# Mutating a nanobody against the C-terminal domain of pyruvate carboxylase

Target, from the C-terminal region of Corynebacterium pyruvate carboxylase: MKIYAPFAGIVHYFVDEGDPVETGMQLGTVETIKLEAPIMAPGPGIVAKVSFDDFSDVTGGDELLELEAKN

Starting nanobody: QVQLVESGGGLVQAGGSLRLSCAASGSTFSTYVVGWYRQAPGKQRDFLAVILPGGRTDYADSVKGRFTISRDNAKNTAYLQMNSLKVEDTAVYYCAAINLYYGTPFYWGQGTQVTVSS

The predicted pose of the binder on its target:
Amino acid sequence: MKIYAPFAGIVHYFVDEGDPVETGMQLGTVETIKLEAPIMAPGPGIVAKVSFDDFSDVTGGDELLELEAKN
Amino acid sequence: QVQLVESGGGLVQAGGSLRLSCAASGSTFSTYVVGWYRQAPGKQRDFLAVILPGGRTDYADSVKGRFTISRDNAKNTAYLQMNSLKVEDTAVYYCAAINLYYGTPFYWGQGTQVTVSS
């Protein structure tokens, strides 16, 4: 399951590759001066990929994370 | 699942205006971030404008003051009003939508051509 940036901004990650996650756990944020979006886990899983370095510039539609299902 | 269909593209003279529409089906727009992007031949897809569920907006510097994003949640439609068009605005224009909180899936429309002639 791929997780995408909702708009252009700076990504901040709160998880690393290999971390277990649960539904609703905050994985990071994408933020600008005007806008901020928390990035939430849509289901349980393991962080399989972190696509950018922390504090990188991203744009809407960029893949931020991949989650692998636990079961 | 959401499907997005852009409309309103066409040929326009420089200095003119167009309004693009992005109609959504399959789900309501009200919880989605909606964005407009464009891609000229041989170039990367560029961000233009975004509108959040609460109505907050942001714009790329290249279109600020000329383009206005809006939404009508009752019609499941977003709009891009483009004024003072320039030849360099020629591109395929895409709308996109994503749920603000979950970041998946990211939906793209099919694109609509805008051609600005001098």
């Amino acid at each position: 399951m791929k997780i995408y940036a909702p708009f252009a901004g700076i990504v901040h990650y709160f998880v690393d590759e290999g971390d277990p996650v649960e539904t609703g756990m905050q994985l990071g944020t994408v933020e600008t001066i005007k806008l901020e979006a928390p990035i939430m886990a849509p289901g349980p899983g393991i962080v399989a990929k972190v696509s950018f370095d922390d504090f990188s510039d991203v744009t809407g539609g960029d893949e931020l994370l991949e989650l692998e299902a636990k079961n | 699942q959401v499907q997005l269909v852009e409309s309103g593209g066409g040929l326009v003279q420089a200095g003119g205006s167009l309004r693009l529409s992005c109609a959504a089906s399959g789900s309501t727009f009200s919880t989605y971030v909606v964005g407009w992007y464009r891609q000229a031949p041989g170039k990367q897809r560029d961000f233009l404008a975004v509108i959040l569920p609460g109505g907050r907006t942001d714009y790329a510097d290249s279109v600020k003051g000329r383009f206005t994003i809006s939404r009508d949640n009752a019609k499941n439609t977003a709009y891009l009003q483009m004024n003072s068009l320039k030849v360099e605005d020629t591109a395929v224009y895409y709308c996109a939508a994503i749920n603000l909180y979950y970041g998946t899936p990211f939906y793209w429309g099919q694109g609509t051509q805008v051609t600005v002639s001098s």

The site combined strands and loops. The nanobody's CDR3 lay along the target's M1 to P6 and reached its P38, M40, P42, G60 and G61. CDR1 touched target P6, while CDR2 met target F7, K34 and L35. Residues are numbered sequentially along each chain, not by an antibody scheme.

All structures and binding outcomes here were predicted, and none was measured. Each mutant was made from the best design so far, called the reference, and compared with it. Mutations always refer to the nanobody.

## T57S and I98M

T57 in CDR2 grazed target K34, and I98 in CDR3 packed against target Y4 and P6. The model rated the double mutant far more likely to bind, and it became the reference.

M98 kept both contacts, and the backbone of S57 hydrogen-bonded to target K34. The nanobody's D58 traded its salt bridge with that lysine for packing against it and a hydrogen bond to target T32. Its K64 no longer sat near the lysine's like charge, its L100 reached target P6, and its Y101 lost a backbone hydrogen bond to target M40. Replacing β-branched side chains may have let the loops settle, but neither mutation could be credited alone.

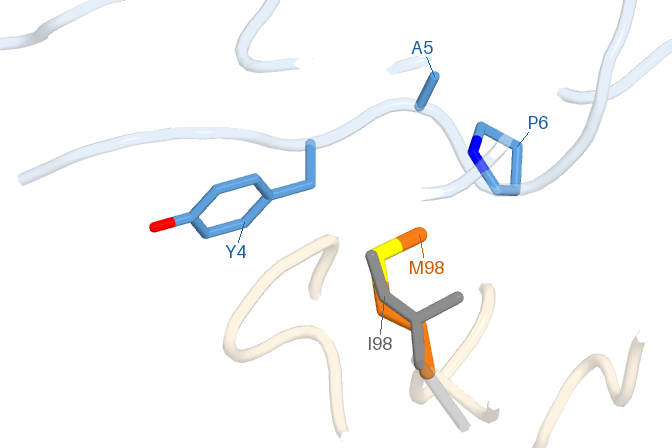
I98M beside target Y4, A5 and P6, with the old side chain gray, the new one orange and the target blue. These views use one predicted model apiece and draw its polar contacts as dashes; some don't hold up in repeat predictions, and the text doesn't count them.

## G103F

G103 in CDR3 made a backbone-to-backbone hydrogen bond with target Y4. With phenylalanine there, predicted binding became far less likely, and the model could not place the nanobody reliably. Glycine lets two backbones approach closely, and a ring probably did not fit.

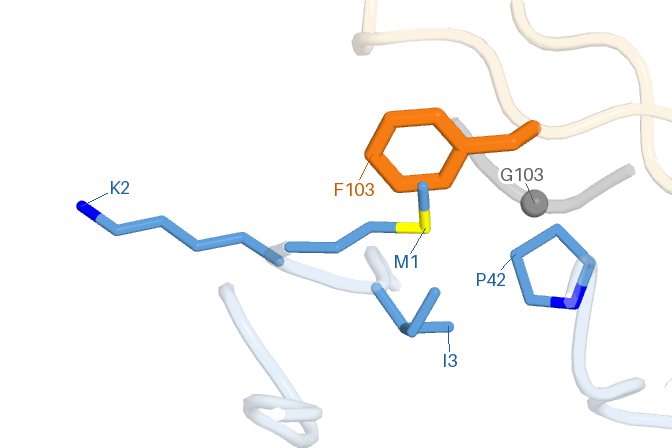
G103F overlaid on the reference pose, near target M1, K2, I3 and P42.

## L52F and F106Y

L52 in CDR2 lay against target F7 and L35, while F106 in CDR3 covered target Y4, G60 and G61. This mutant was much less likely to bind, by the model, and had no dependable pose. Either the bulkier residue at 52 or the added hydroxyl at 106 could have disturbed close packing.

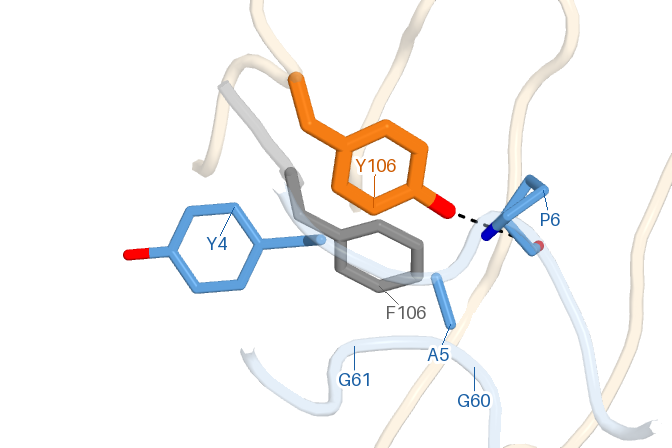
F106Y with target Y4, A5, P6, G60 and G61.

## D58E and F106W

D58 in CDR2 hydrogen-bonded to target T32 and packed against target K34 and L35. F106 rested on the target's Y4 and glycine pair. Enlarging both sharply lowered the predicted likelihood of binding, and no convincing complex emerged. Glutamate kept the charge but may have overreached the hydrogen bond, or tryptophan may have been too broad.

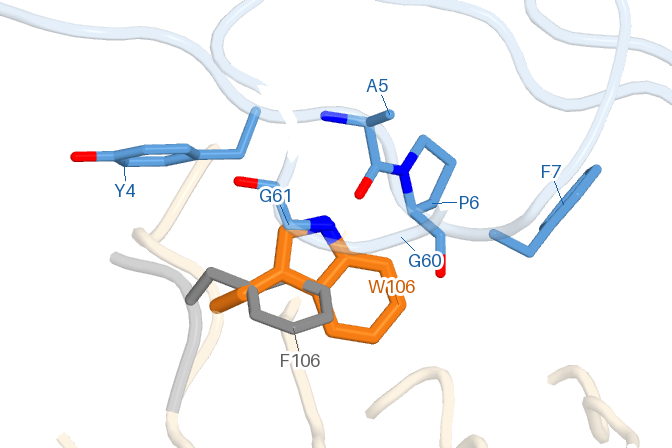
F106W overlaid on the reference pose, near target Y4, P6, F7, G60 and G61.

## G103L and F106G

Both positions touched target Y4, G103 through its backbone and F106 through packing. The model judged the pair far less likely to bind and left its placement uncertain. Leucine plausibly crowded the backbone contact, while glycine removed an entire aromatic surface.

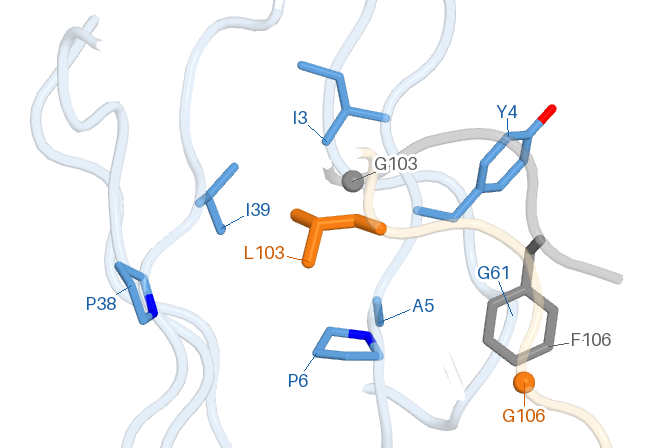
G103L and F106G among target I3, Y4, P6, P38 and G61.

## V50G and D58N

V50 in CDR2 packed against target F7, and D58 engaged target T32, K34 and L35. Binding was predicted to be much less likely, with no trustworthy pose. The mutant lacked both a hydrophobic side chain beside the target's ring and a negative charge near its lysine, and either loss might have mattered.

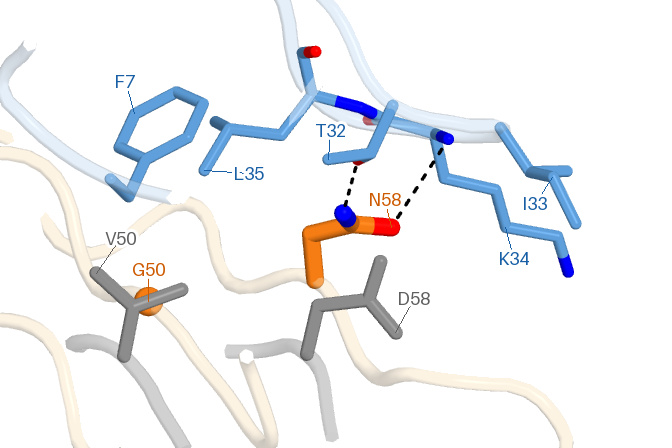
V50G and D58N with target F7, T32, K34 and L35.

## V33W

V33 in CDR1 rested against target P6. Tryptophan made the nanobody far less likely to bind, by the model, which found no reliable arrangement. Aromatic rings often stack well on proline, but this space was probably too small for an indole.

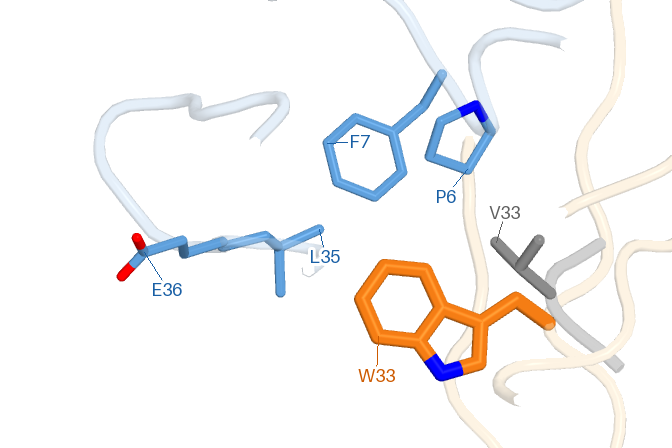
V33W near target P6, F7, L35 and E36.

## V33L

Leucine added just one carbon to the valine touching target P6. The modelled likelihood of binding fell steeply. L33 still met the proline, but the nanobody's S57 lost its hydrogen bond to target K34, and its T104 lost contact with target M1 and Y4. Even slight extra bulk apparently shifted both flanking loops.

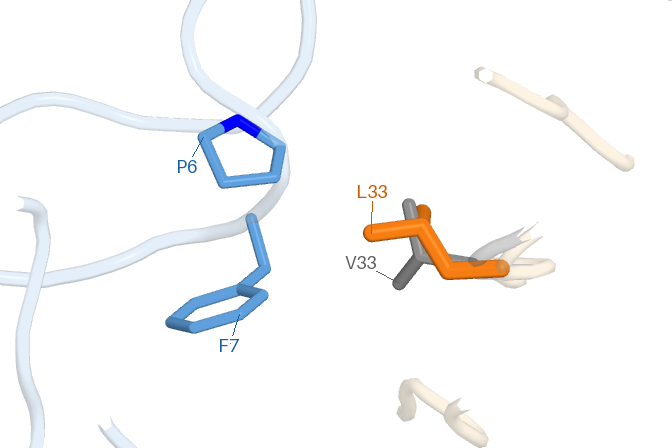
V33L beside target P6 and F7.

## S57K

S57 hydrogen-bonded through its backbone to target K34. The lysine mutant came out far less likely to bind in the model and lacked a credible pose. Although lysine offers the same backbone groups, its length or its positive charge near the target's lysine may have interfered.

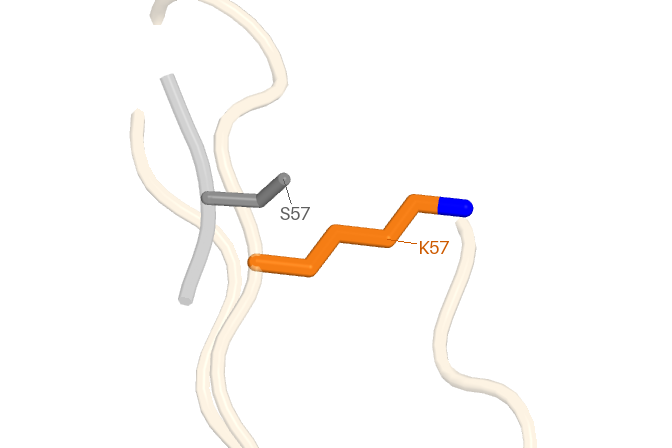
S57K, with no target residue close enough to be drawn.

## R56Q and F106V

R56 in CDR2 hydrogen-bonded to the backbone of target K34, and F106 packed on target Y4, G60 and G61. Together the mutations made predicted binding much less likely, and the complex was poorly defined. Glutamine has less reach than arginine, and valine covers less surface than phenylalanine, but their effects could not be separated.

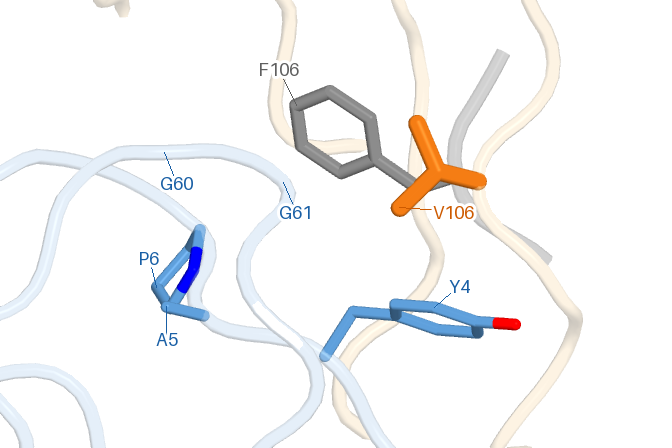
F106V with target Y4, A5, P6, G60 and G61.

## T104S

T104 in CDR3 packed against target M1 and Y4 and hydrogen-bonded to the backbone of target K2. By the model, the serine mutant was less likely to bind. S104 only brushed target Y4, and the neighboring G103 lost its backbone hydrogen bond. Serine retained the hydroxyl, so threonine's methyl group probably helped seat the loop.

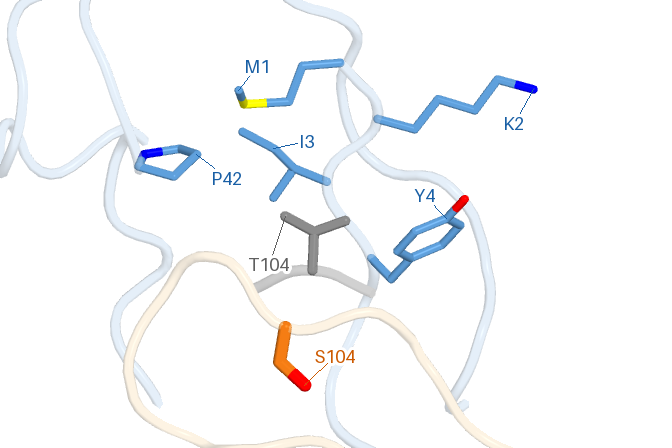
T104S near target M1, K2, Y4 and P42.

## P105L

P105 in CDR3 made only glancing contact with target Y4. The model found the leucine mutant more likely to bind, and it became the reference, carrying T57S and I98M with it.

L105 was just as marginal a contact. Elsewhere, the nanobody's M98 gained target A5 and its T104 gained target P42. Its L100 left target P6, and the hydrogen bonds from S57 to target K34 and from T104 to target K2 disappeared. Removing proline's backbone constraint may have let CDR3 repack, though these mixed changes did not clearly explain the gain.

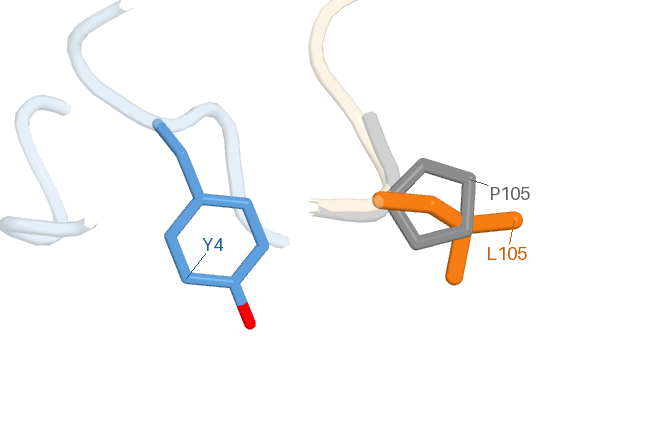
P105L beside target Y4.

## D58S and T104W

D58 still engaged target T32, K34 and L35, while T104 now packed against target M1 and P42. The predicted chance of binding dropped sharply, and no pose was dependable. Serine gave up aspartate's charge and reach, and tryptophan may have overfilled the threonine's space.

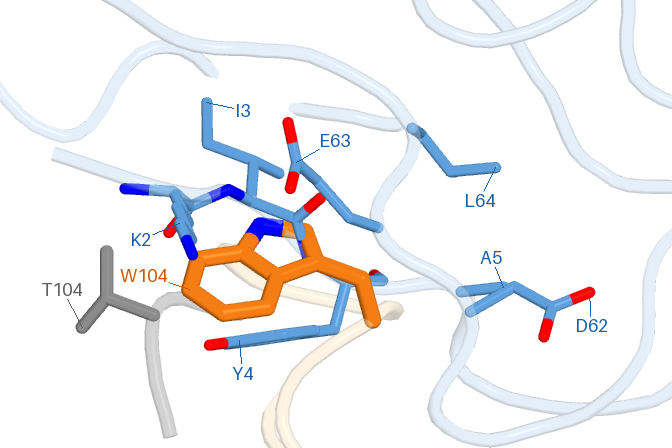
T104W overlaid on the reference pose, near target K2, I3, Y4, E63 and L64.

## S57R

In this reference, S57 only skimmed target K34 and L35. Arginine left the nanobody far less likely to bind, according to the model, without a well-defined complex. The result echoed S57K and suggested that long, positive side chains suited this position poorly.

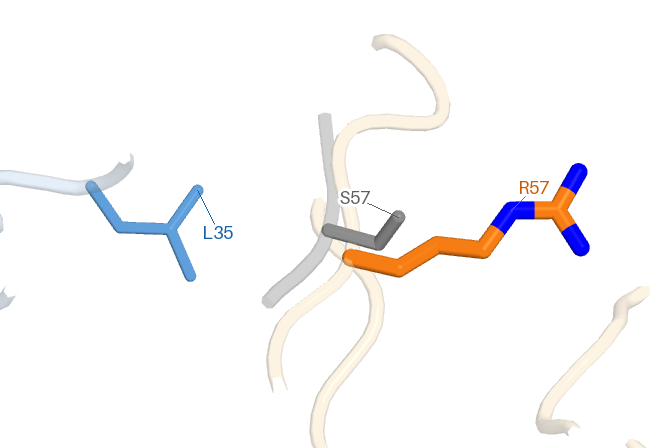
S57R near target L35.

## T104L

Leucine replaced the threonine packed against target M1 and P42. The model considered binding much less likely and offered no reliable placement. Leucine is larger and lacks both the hydroxyl and the β-branch. Since serine had also fallen short, threonine's particular shape seemed to matter more than hydrophobicity alone.

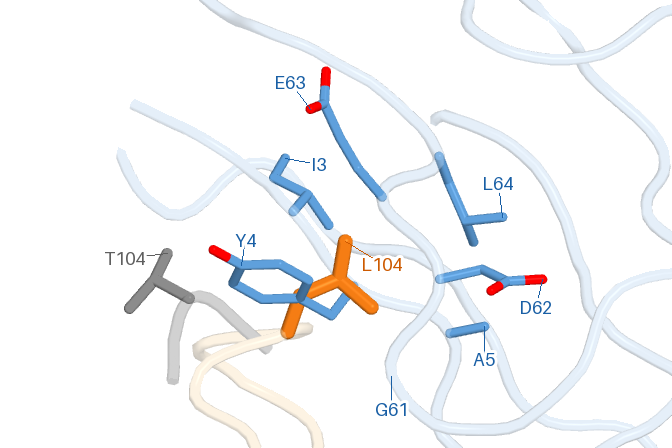
T104L overlaid on the reference pose, near target I3, Y4, A5 and L64.

## Y102L

Y102 in CDR3 packed against target P42. The mutant was about as likely to bind as the reference, by the model, and the tyrosine was retained. L102 preserved the contact, although the nanobody's F106 lost one with target P6. An aliphatic side chain apparently served about as well as a ring here.

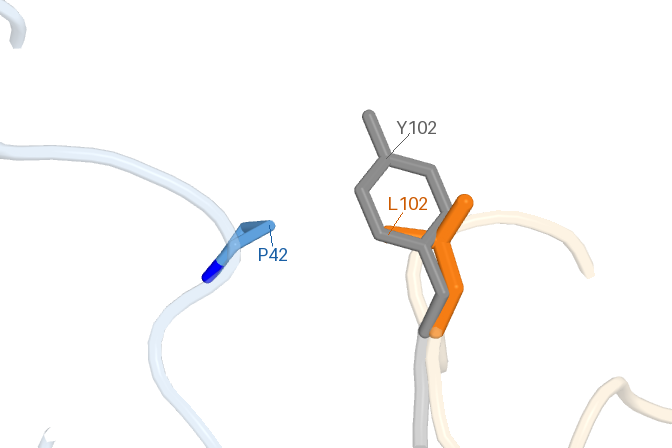
Y102L beside target P42.

## R56Y and S57Y

R56 hydrogen-bonded to the backbone of target K34, and S57 lightly touched target K34 and L35. With two tyrosines, the nanobody was predicted to be far less likely to bind, and its position was uncertain. Adjacent rings may have crowded the target loop, or arginine's hydrogen bond may have been missed.

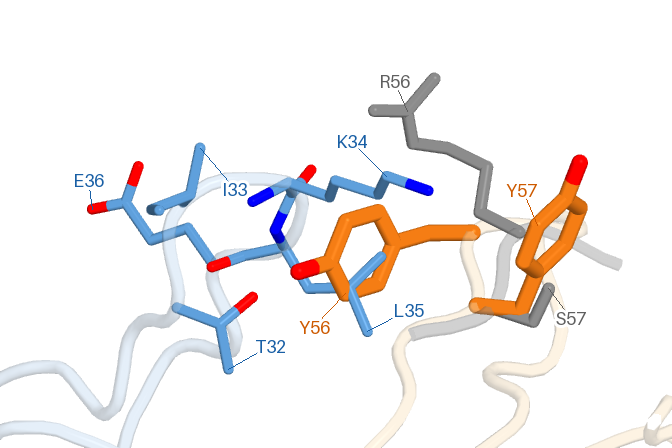
R56Y and S57Y overlaid on the reference pose, near target T32 to E36.

## V50I

Isoleucine added one carbon to the valine lying against target F7. Binding became much less likely in the model, which produced no convincing pose. Both side chains are hydrophobic and β-branched, so the likeliest explanation was a tight fit with little room to spare.

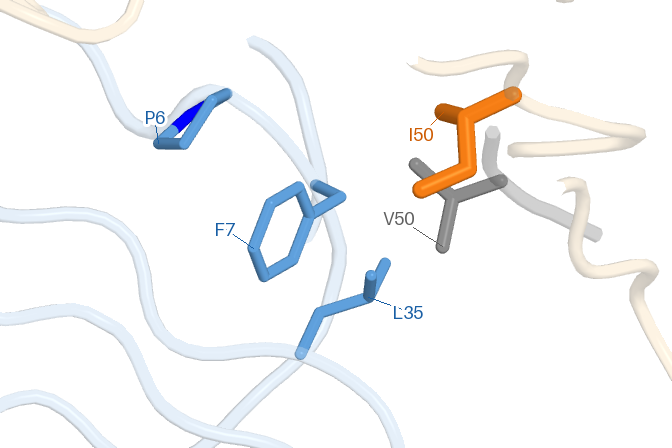
V50I with target P6, F7 and L35.

## R56G and G103S

R56 and G103 hydrogen-bonded to the target backbone at K34 and Y4, respectively. The model rated this mutant far less likely to bind. S103 kept its hydrogen bond, whereas G56 merely grazed target L35. That pointed toward the loss of arginine, although a cost from serine could not be excluded.

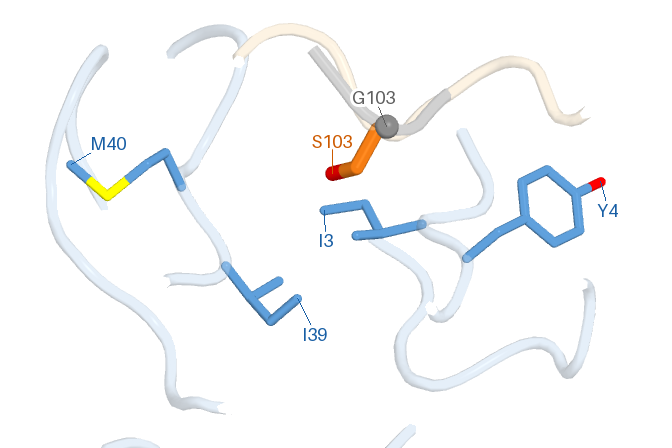
G103S near target I3, Y4, I39 and M40.

## The resulting design

The best design carried T57S, I98M and P105L: QVQLVESGGGLVQAGGSLRLSCAASGSTFSTYVVGWYRQAPGKQRDFLAVILPGGRSDYADSVKGRFTISRDNAKNTAYLQMNSLKVEDTAVYYCAAMNLYYGTLFYWGQGTQVTVSS

By the model, it was far more likely to bind than the starting nanobody, although its interface was predicted with only moderate confidence.

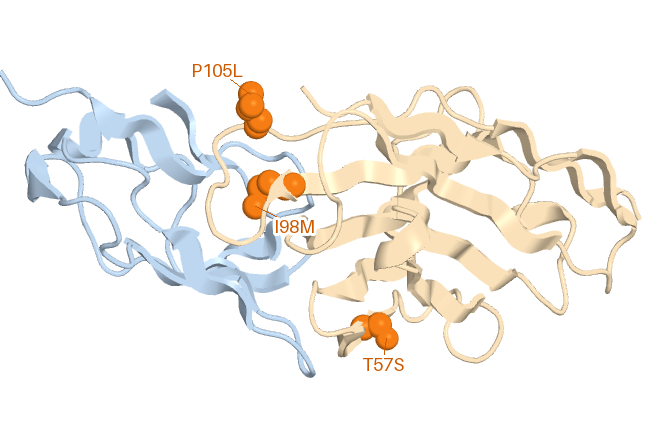
The final complex, with the target pale blue, the nanobody pale orange and the side chains that differ from the start as orange spheres.

## What this target wants from a binder

The predictions favored closely fitted hydrophobic packing around target Y4 to F7. Valines at nanobody positions 33 and 50 met target P6 and F7, and neither tolerated an extra carbon. The nanobody's L52 lay against target F7 and L35, its M98 covered target Y4 to P6, and its F106 spanned target Y4, P6, G60 and G61.

In CDR3, the model preferred glycine at 103, backbone-bonded to target Y4, and threonine at 104, against target M1 and P42. Leucine outperformed proline at 105, while position 102 accepted either tyrosine or leucine. In CDR2, the favored design used R56 and D58 to hydrogen-bond with the target's T32 to L35 loop, with a small serine between them.

Positions 52, 56, 58 and 106 were changed only in double mutants, as were the retained S57 and M98 when first introduced, so their individual contributions remained uncertain. The clearest things to avoid, by the model, were added bulk at 33, 50, 103 and 104, trimming 104 to serine, and long, positively charged side chains at 57.